# Mutating a minibinder against ribosomal protein uL22

A lone tyrosine stood out in this site on uL22, a protein of the bacterial large ribosomal subunit. It sat next to an arginine on a strand near the N-terminus, with a helix to one side and a second strand, rich in basic and hydrophobic residues, to the other.

Target sequence: MEAVAVARYVRMSPRKLRLVADEIRGYEVAEALDILKYTNKRAIEPIYKLIRSASANAQVKSEAVDTAKMYIKKILVDEGPILKRFRPRARGRAARIRKRTSHVTVVISD

Starting binder, 67 residues: GGESEFERENRPELREAAEEAVEQQRLRAQGRSPDVPVHFYFDDPELKAFFQRIVAEVEAEEEAKAQ

Predicted starting complex, target first:
């Protein structure tokens, strides 16, 4: 069985998120969460929460499954849309910045 | 009140996201779970408030259609 969870509009570059994804792809869920828990990178939080969400989804689908023993089958990181530009005012500029985002998909499987 | 230009330029994108969010809410209200739960990570407070307002608009539109 598989369970999926998606995070949209994560404010972090795809490159940074892919580095984290590469470290845990293929590991058991329990091992992946331990690796992420002891990593001092800000990029881990969205992925950590996403794996937990996928595990909860798996548990909803099957009462018997041991989600800790499922493994990280796929982690896909896509560049999300860049929010459209702000409109600068003449002399008094508004403090507007473009928001670069990422979309992350996690698939866990038994 | 009116929307800022930034909000108007980004409304179509956020409207699609809001429709997805409302659909997930509908499934849960029916006692179902979405097959793929989606989490929206709008960190900017202004953007988050705008998104939540669009979600409320979609909810109101869907409620009107159900009547």
């Amino acid at each position: 069985m598989e369970a999926v969870a998606v995070a949209r509009y994560v404010r972090m570059s795809p490159r940074k998120l892919r580095l984290v994804a590469d470290e845990i792809r293929g590991y058991e869920v329990a091992e992946a969460l331990d690796i992420l828990k002891y990593t001092n990178k800000r990029a881990i939080e969205p992925i950590y929460k996403l794996i937990r969400s996928a595990s909860a989804n798996a548990q909803v689908k099957s009462e018997a499954v041991d989600t800790a023993k499922m493994y990280i089958k796929k982690i896909l990181v896509d560049e999300g849309p860049i929010l459209k530009r702000f409109r600068p005012r003449a002399r008094g500029r508004a403090a507007r910045i473009r928001k670069r985002t990422s979309h992350v998909t996690v698939v866990i499987s038994d | 009140g009116g929307e800022s230009e930034f909000e108007r330029e980004n409304r179509p994108e956020l409207r699609e996201a809001a429709e997805e969010a409302v659909e997930q809410q509908r499934l849960r209200a029916q006692g179902r779970s979405p097959d793929v739960p989606v989490h929206f990570y709008f960190d900017d407070p202004e953007l988050k408030a705008f998104f939540q307002r669009i979600v409320a608009e979609v909810e109101a539109e869907e409620e009107a259609k159900a009547q």

The binder's strand paired with the target backbone at V6 and R8. Its first helix lay across the tyrosine, target Y9, and reached target P81 and K84. Every structure here was modelled, and each gain, loss or tie in binding was computed rather than measured. All mutations were in the binder, and each mutant was built on and compared with the running best, initially the starting design.

## S33I/V38I

S33I/V38I was predicted to be neutral and was not kept. In the loop, I33 rested against target V60, which serine had only grazed. On the strand, I38 still met target R8 but lost valine's contact with target V6, so the extra bulk seems to have traded one contact for another.

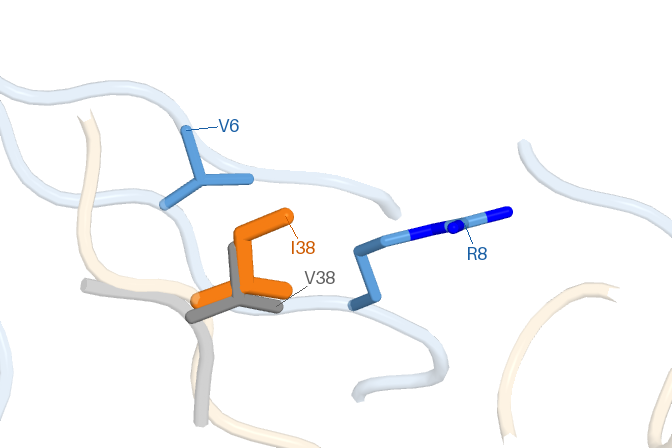
V38I beside target V6 and R8, with the old side chain gray, the new one orange and target residues blue. These views use one predicted model apiece and draw its polar contacts as dashes; some don't hold up in repeat predictions, and the text doesn't count them.

## A17F/Y41R

With A17F/Y41R, predicted affinity fell, and the binder could no longer be placed reliably. Its helical A17 had sat against target Y9, while Y41, just past the strand, had covered target A7 and V10. Phenylalanine may have crowded the first spot, or arginine may have suited the second, nonpolar one badly.

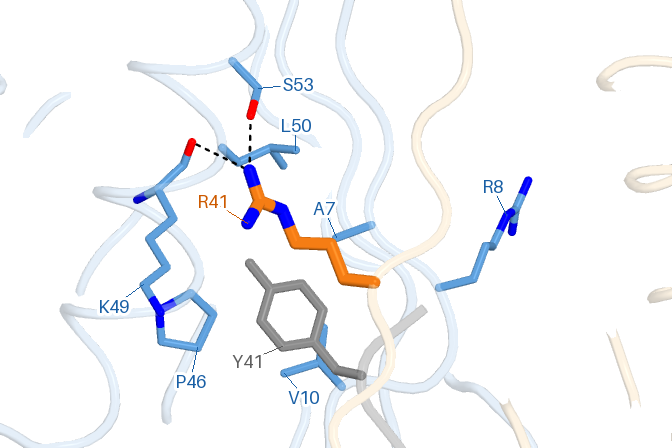
Y41R among target A7, V10, P46 and K49.

## A17K/D44S

A17K/D44S was a poorer predicted binder, with no trustworthy model of the complex. It put a long, positive side chain where alanine had met target Y9, and removed the loop aspartate's salt bridge to target K99. Either could plausibly be costly on such a basic surface.

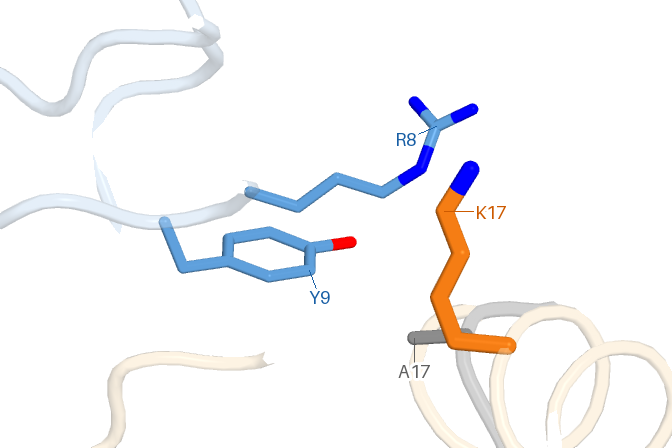
A17K near target R8 and Y9.

## V36N/D44N

V36N/D44N was inferior by the score, and its placement was uncertain. Binder V36 had nestled against target V4 and V6, a greasy patch that offers little to a polar amide. The other mutation again removed the charge facing target K99, so the two effects could not be separated.

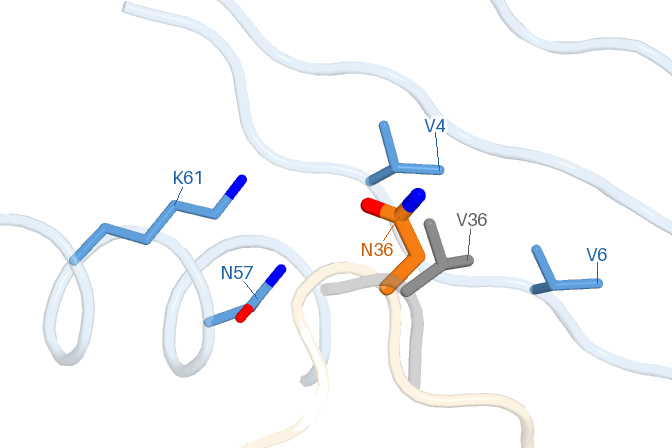
V36N with target V4, V6, N57 and K61.

## E5K/E46I

Predicted affinity held level for E5K/E46I, and the starting design stayed. Neither helical glutamate had contacted the target consistently. K5 did no more, I46 merely brushed target R85, and binder E9 slipped off target K84. Acids outside the interface appeared dispensable here.

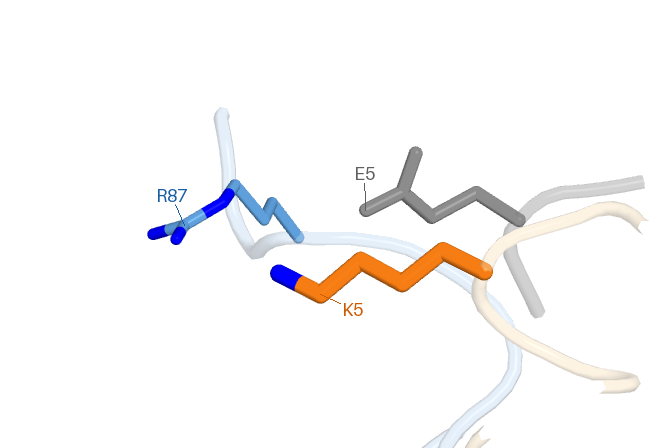
E5K near target R87.

## H39P/Y41E

H39P/Y41E was predicted to be strongly deleterious and yielded no dependable complex. Binder H39 had made backbone hydrogen bonds to target V6 and R8, and proline, lacking an amide hydrogen, cannot fully sustain such pairing. Glutamate also replaced the ring over target A7 and V10 with a charge, probably adding to the damage.

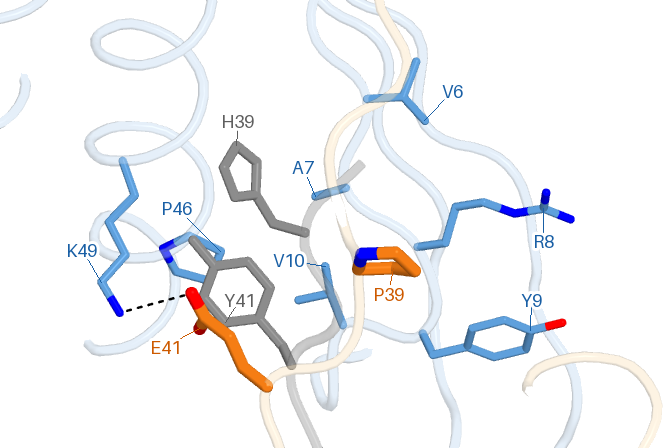
Y41E and H39P along target V6 through V10, with P46 and K49.

## A21K/H39Q

A21K/H39Q tied with the running best by the score and was set aside. Binder position 21 stayed clear of the target. Q39 preserved the backbone pairing with target V6 and R8 but gave up histidine's hydrogen bond and packing with target S53, suggesting that the main chain mattered more than that polar contact.

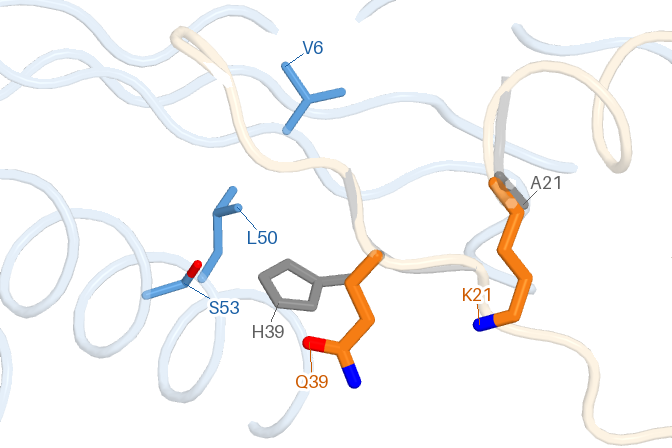
H39Q and A21K, with target V6, L50 and S53.

## E20T/P34S

E20T/P34S left predicted binding essentially unchanged and was not adopted. On the first helix, threonine gave up the salt bridge to target R8 and hardly reached that residue. Loop position 34 skimmed target N57 as either proline or serine. The salt bridge, perhaps weakened by exposure to water, appeared expendable in this setting.

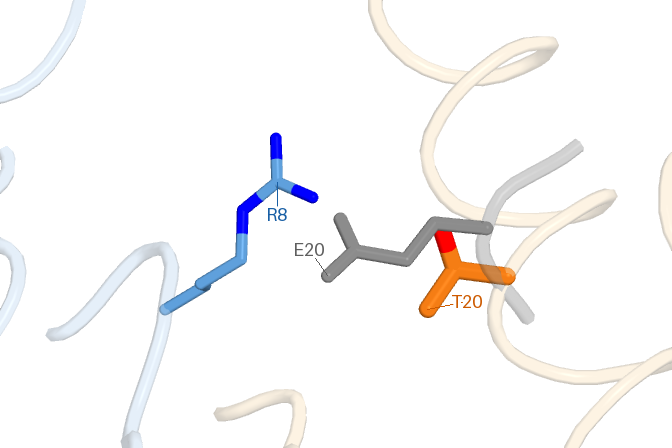
E20T beside target R8.

## H39L/Y41F

Predicted affinity rose with H39L/Y41F, which became the running best. Both residues kept their backbone pairing. L39 lost the hydrogen bond to target S53 but packed against it and target K49, while F41 added target P46 and K49 to the existing contacts with A7 and V10. Together, the less polar side chains probably fitted better between the target's strand and helix, where the lysine's aliphatic stem can serve as a hydrophobic surface.

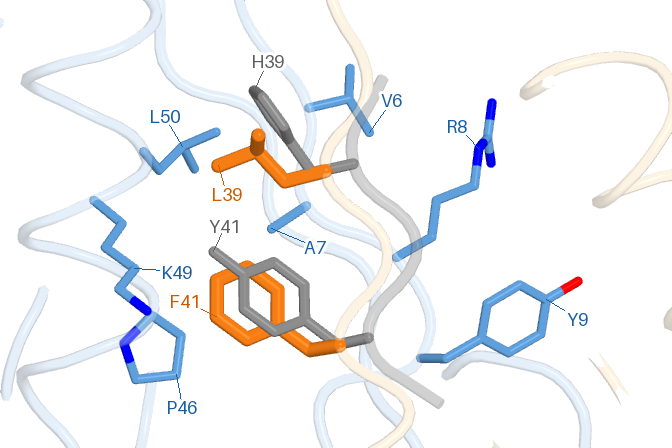
Y41F and H39L with target V6, A7, R8, P46, K49 and L50.

## F41L/D43Y

F41L/D43Y was a much poorer predicted binder, with no convincing docked arrangement. Leucine may have been too small to span target A7, V10, P46 and K49 as the ring had. In the same loop, tyrosine removed D43's salt bridge to target R11, an equally possible contributor.

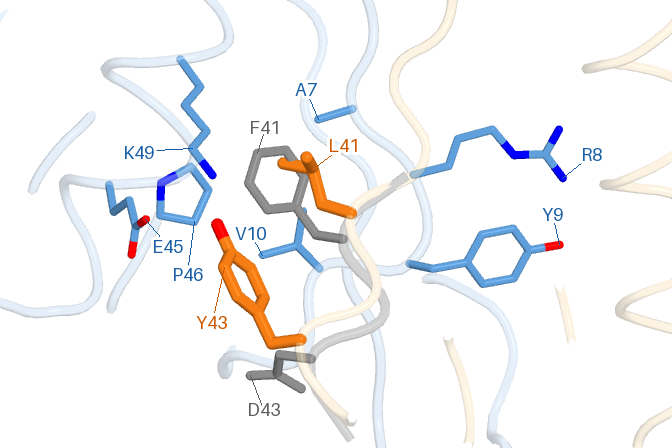
F41L and D43Y with target A7, V10, E45, P46 and K49.

## F40W/L47W

Predicted affinity fell sharply for F40W/L47W, and the binder's position became unreliable. Its F40 had lain against target R8 and Y9, and L47, on the second helix, against target L83. Indoles may have overfilled these spaces or disturbed the binder's own fold.

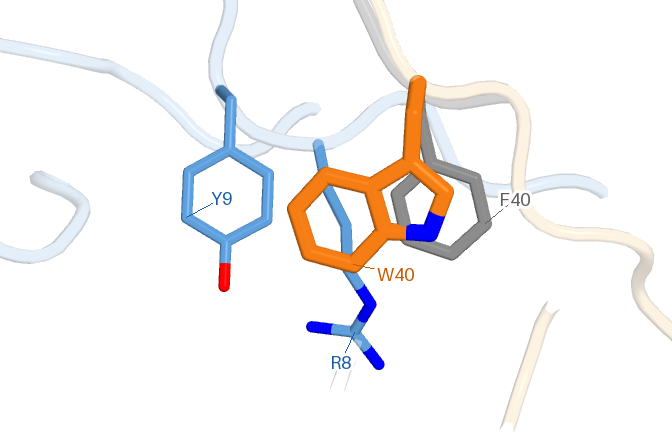
F40W near target R8 and Y9, with the mutant overlaid on the earlier design's pose.

## F6M/F40Y

F6M/F40Y was predicted to be beneficial and was carried forward. On the first helix, M6 met target F86, whereas phenylalanine had lain on target K84 and R85. Y40 retained the contacts with target R8 and Y9. Binder V38 gained packing on target V6 and D44 regained its bridge to target K99, while P37 left target A5. Flexible methionine against an aromatic ring may have helped, but neither mutation was tested alone.

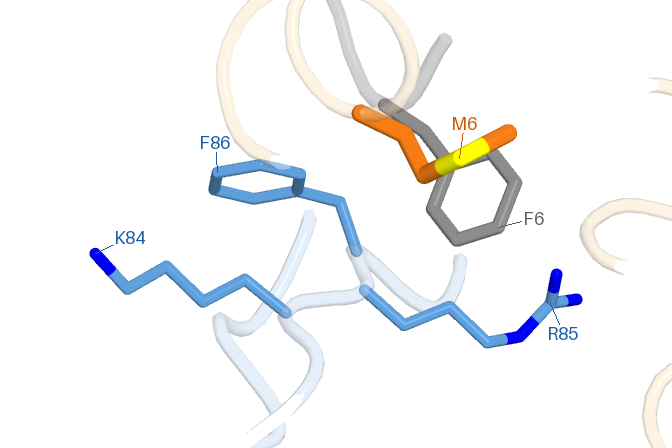
F6M beside target K84, R85 and F86.

## E5P/E13P

E5P/E13P was inferior by the score. Binder position 5, which now reached target F86, still did so as proline. P13 kept target P81 and made a backbone hydrogen bond to target Y9, but lost glutamate's packing and hydrogen bond with that tyrosine. The bridge from binder D44 to target K99 also went. Weaker contact with the tyrosine, or helix strain from the prolines, could explain the result.

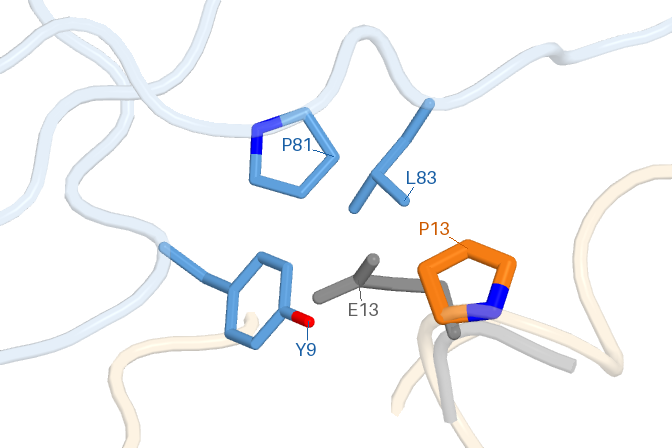
E13P with target Y9, P81 and L83.

## M6F/N10F

M6F/N10F was predicted to be neutral, so M6 and N10 remained. F6 touched target K84 and F86, and F10 exchanged asparagine's hydrogen bond to the target K84 backbone for packing on target P81 and L83. Binder L47 gained target F86, while binder E5 and E9 lost their packing in this region. The new hydrophobic contacts seem only to have offset those displaced.

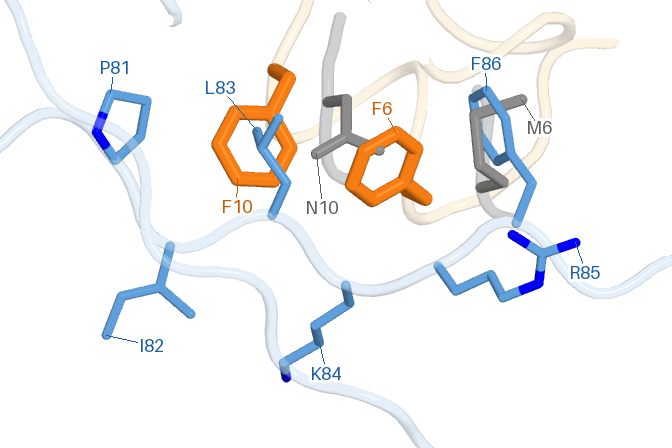
M6F and N10F along target P81 through F86.

## E20S/D43P

E20S/D43P lowered predicted affinity. S20 lost target R8, although binder E13 and E16 formed salt bridges to it instead. P43 still packed on target R11, but both D43's and D44's bridges to target K99 disappeared. Since E20T had been tolerated earlier, the loop's lost charge or added rigidity was the likelier cause.

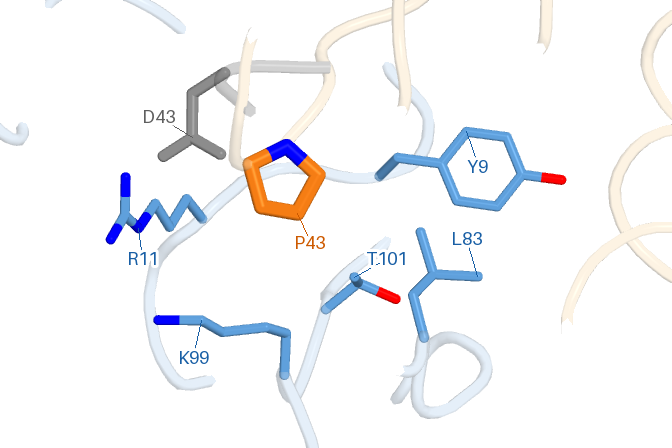
D43P with target Y9, R11, L83 and K99.

## D35H/Y40D

D35H/Y40D was markedly inferior by the score. H35 lost the loop's backbone hydrogen bond to target N57, and D40 touched target Y9 but no longer R8. Binder E13 also let go of target Y9, and binder E9 of target K84. The ring at position 40 may have helped seat the first helix, something a short acid could not do even beside an arginine.

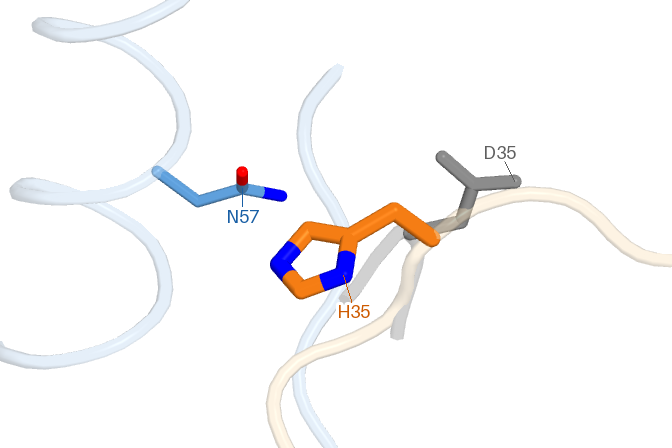
D35H next to target N57.

## P37Y/L39W

P37Y/L39W was a far poorer predicted binder. Y37 added backbone pairing with target V4 but lost proline's packing on target N57, and binder D35 lost its hydrogen bond there too. W39 kept its backbone pairing and hydrogen-bonded to target S53, yet gave up target K49. The bulky rings may have pushed the binder away from the target helix, and extra hydrogen bonds did not compensate.

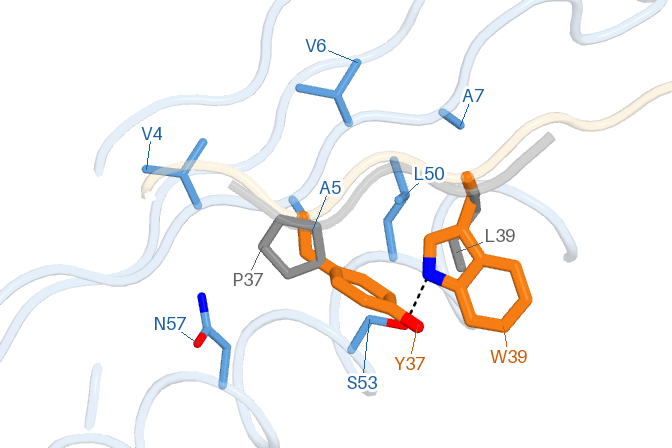
L39W and P37Y with target V4, V6, L50, S53 and N57.

## G2P/L27I

G2P/L27I was superior by the score and became the running best. Neither position, in the N-terminal loop and first helix respectively, contacted the target consistently before or after, and binder D44 lost its bridge to target K99. The contacts did not explain the gain, though an effect on the binder's own conformation was possible.

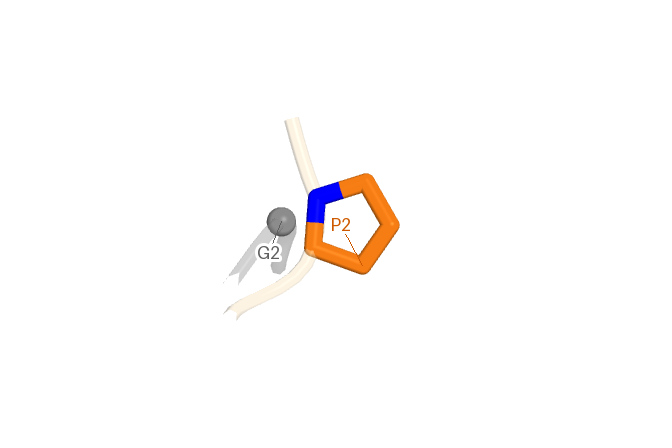
G2P, with no target residue close enough to be drawn.

## The resulting design

The best design overall combined G2P/F6M/L27I/H39L/F40Y/Y41F. It was a far better predicted binder than the start, with a confidently modelled interface.

Final sequence: GPESEMERENRPELREAAEEAVEQQRIRAQGRSPDVPVLYFFDDPELKAFFQRIVAEVEAEEEAKAQ

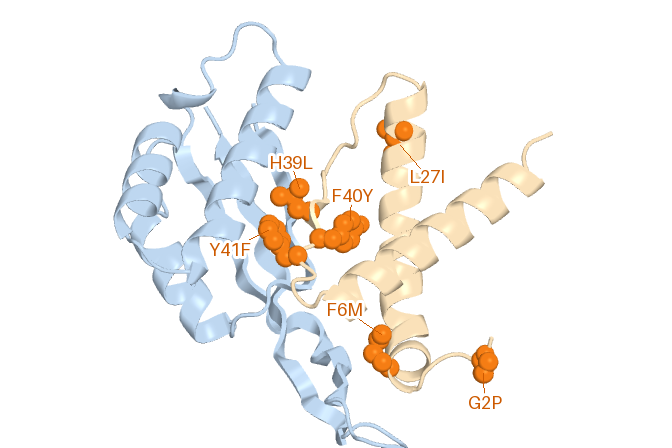
The whole final complex, with the target pale blue, the binder pale orange and side chains that differ from the start as orange spheres.

## What this target wants from a binder

The predictions favored a binder whose residues 37, 39 and 41 paired with the target backbone at V6 and R8. Leucine at 39 and phenylalanine at 41 were the preferred combination against target A7, V10, P46, K49 and S53. Position 40 suited tyrosine or phenylalanine over target R8 and Y9, while binder V36 and V38 covered the target's valines and D35 and P37 held target N57.

On the first helix, the favored design kept a small A17 and a hydrogen-bonding E13 against target Y9, with N10 bonded to the target K84 backbone. Binder F42 and L47 covered target L83. Acids complemented the basic rim: binder E9, E20, D43 and D44 ended up paired with target R96, R8, R11 and R85, respectively. E20 looked replaceable, whereas every mutant that removed D43 or D44 lost predicted affinity, even though their partners shifted between models.

The predictions argued against proline at 13, 39 or 43, tryptophan at 39, 40 or 47, tyrosine at 37, large residues at 17, a polar residue at 36, and loss of the ring at 40 or 41. Because the mutations came in pairs, each of these preferences remained an inference.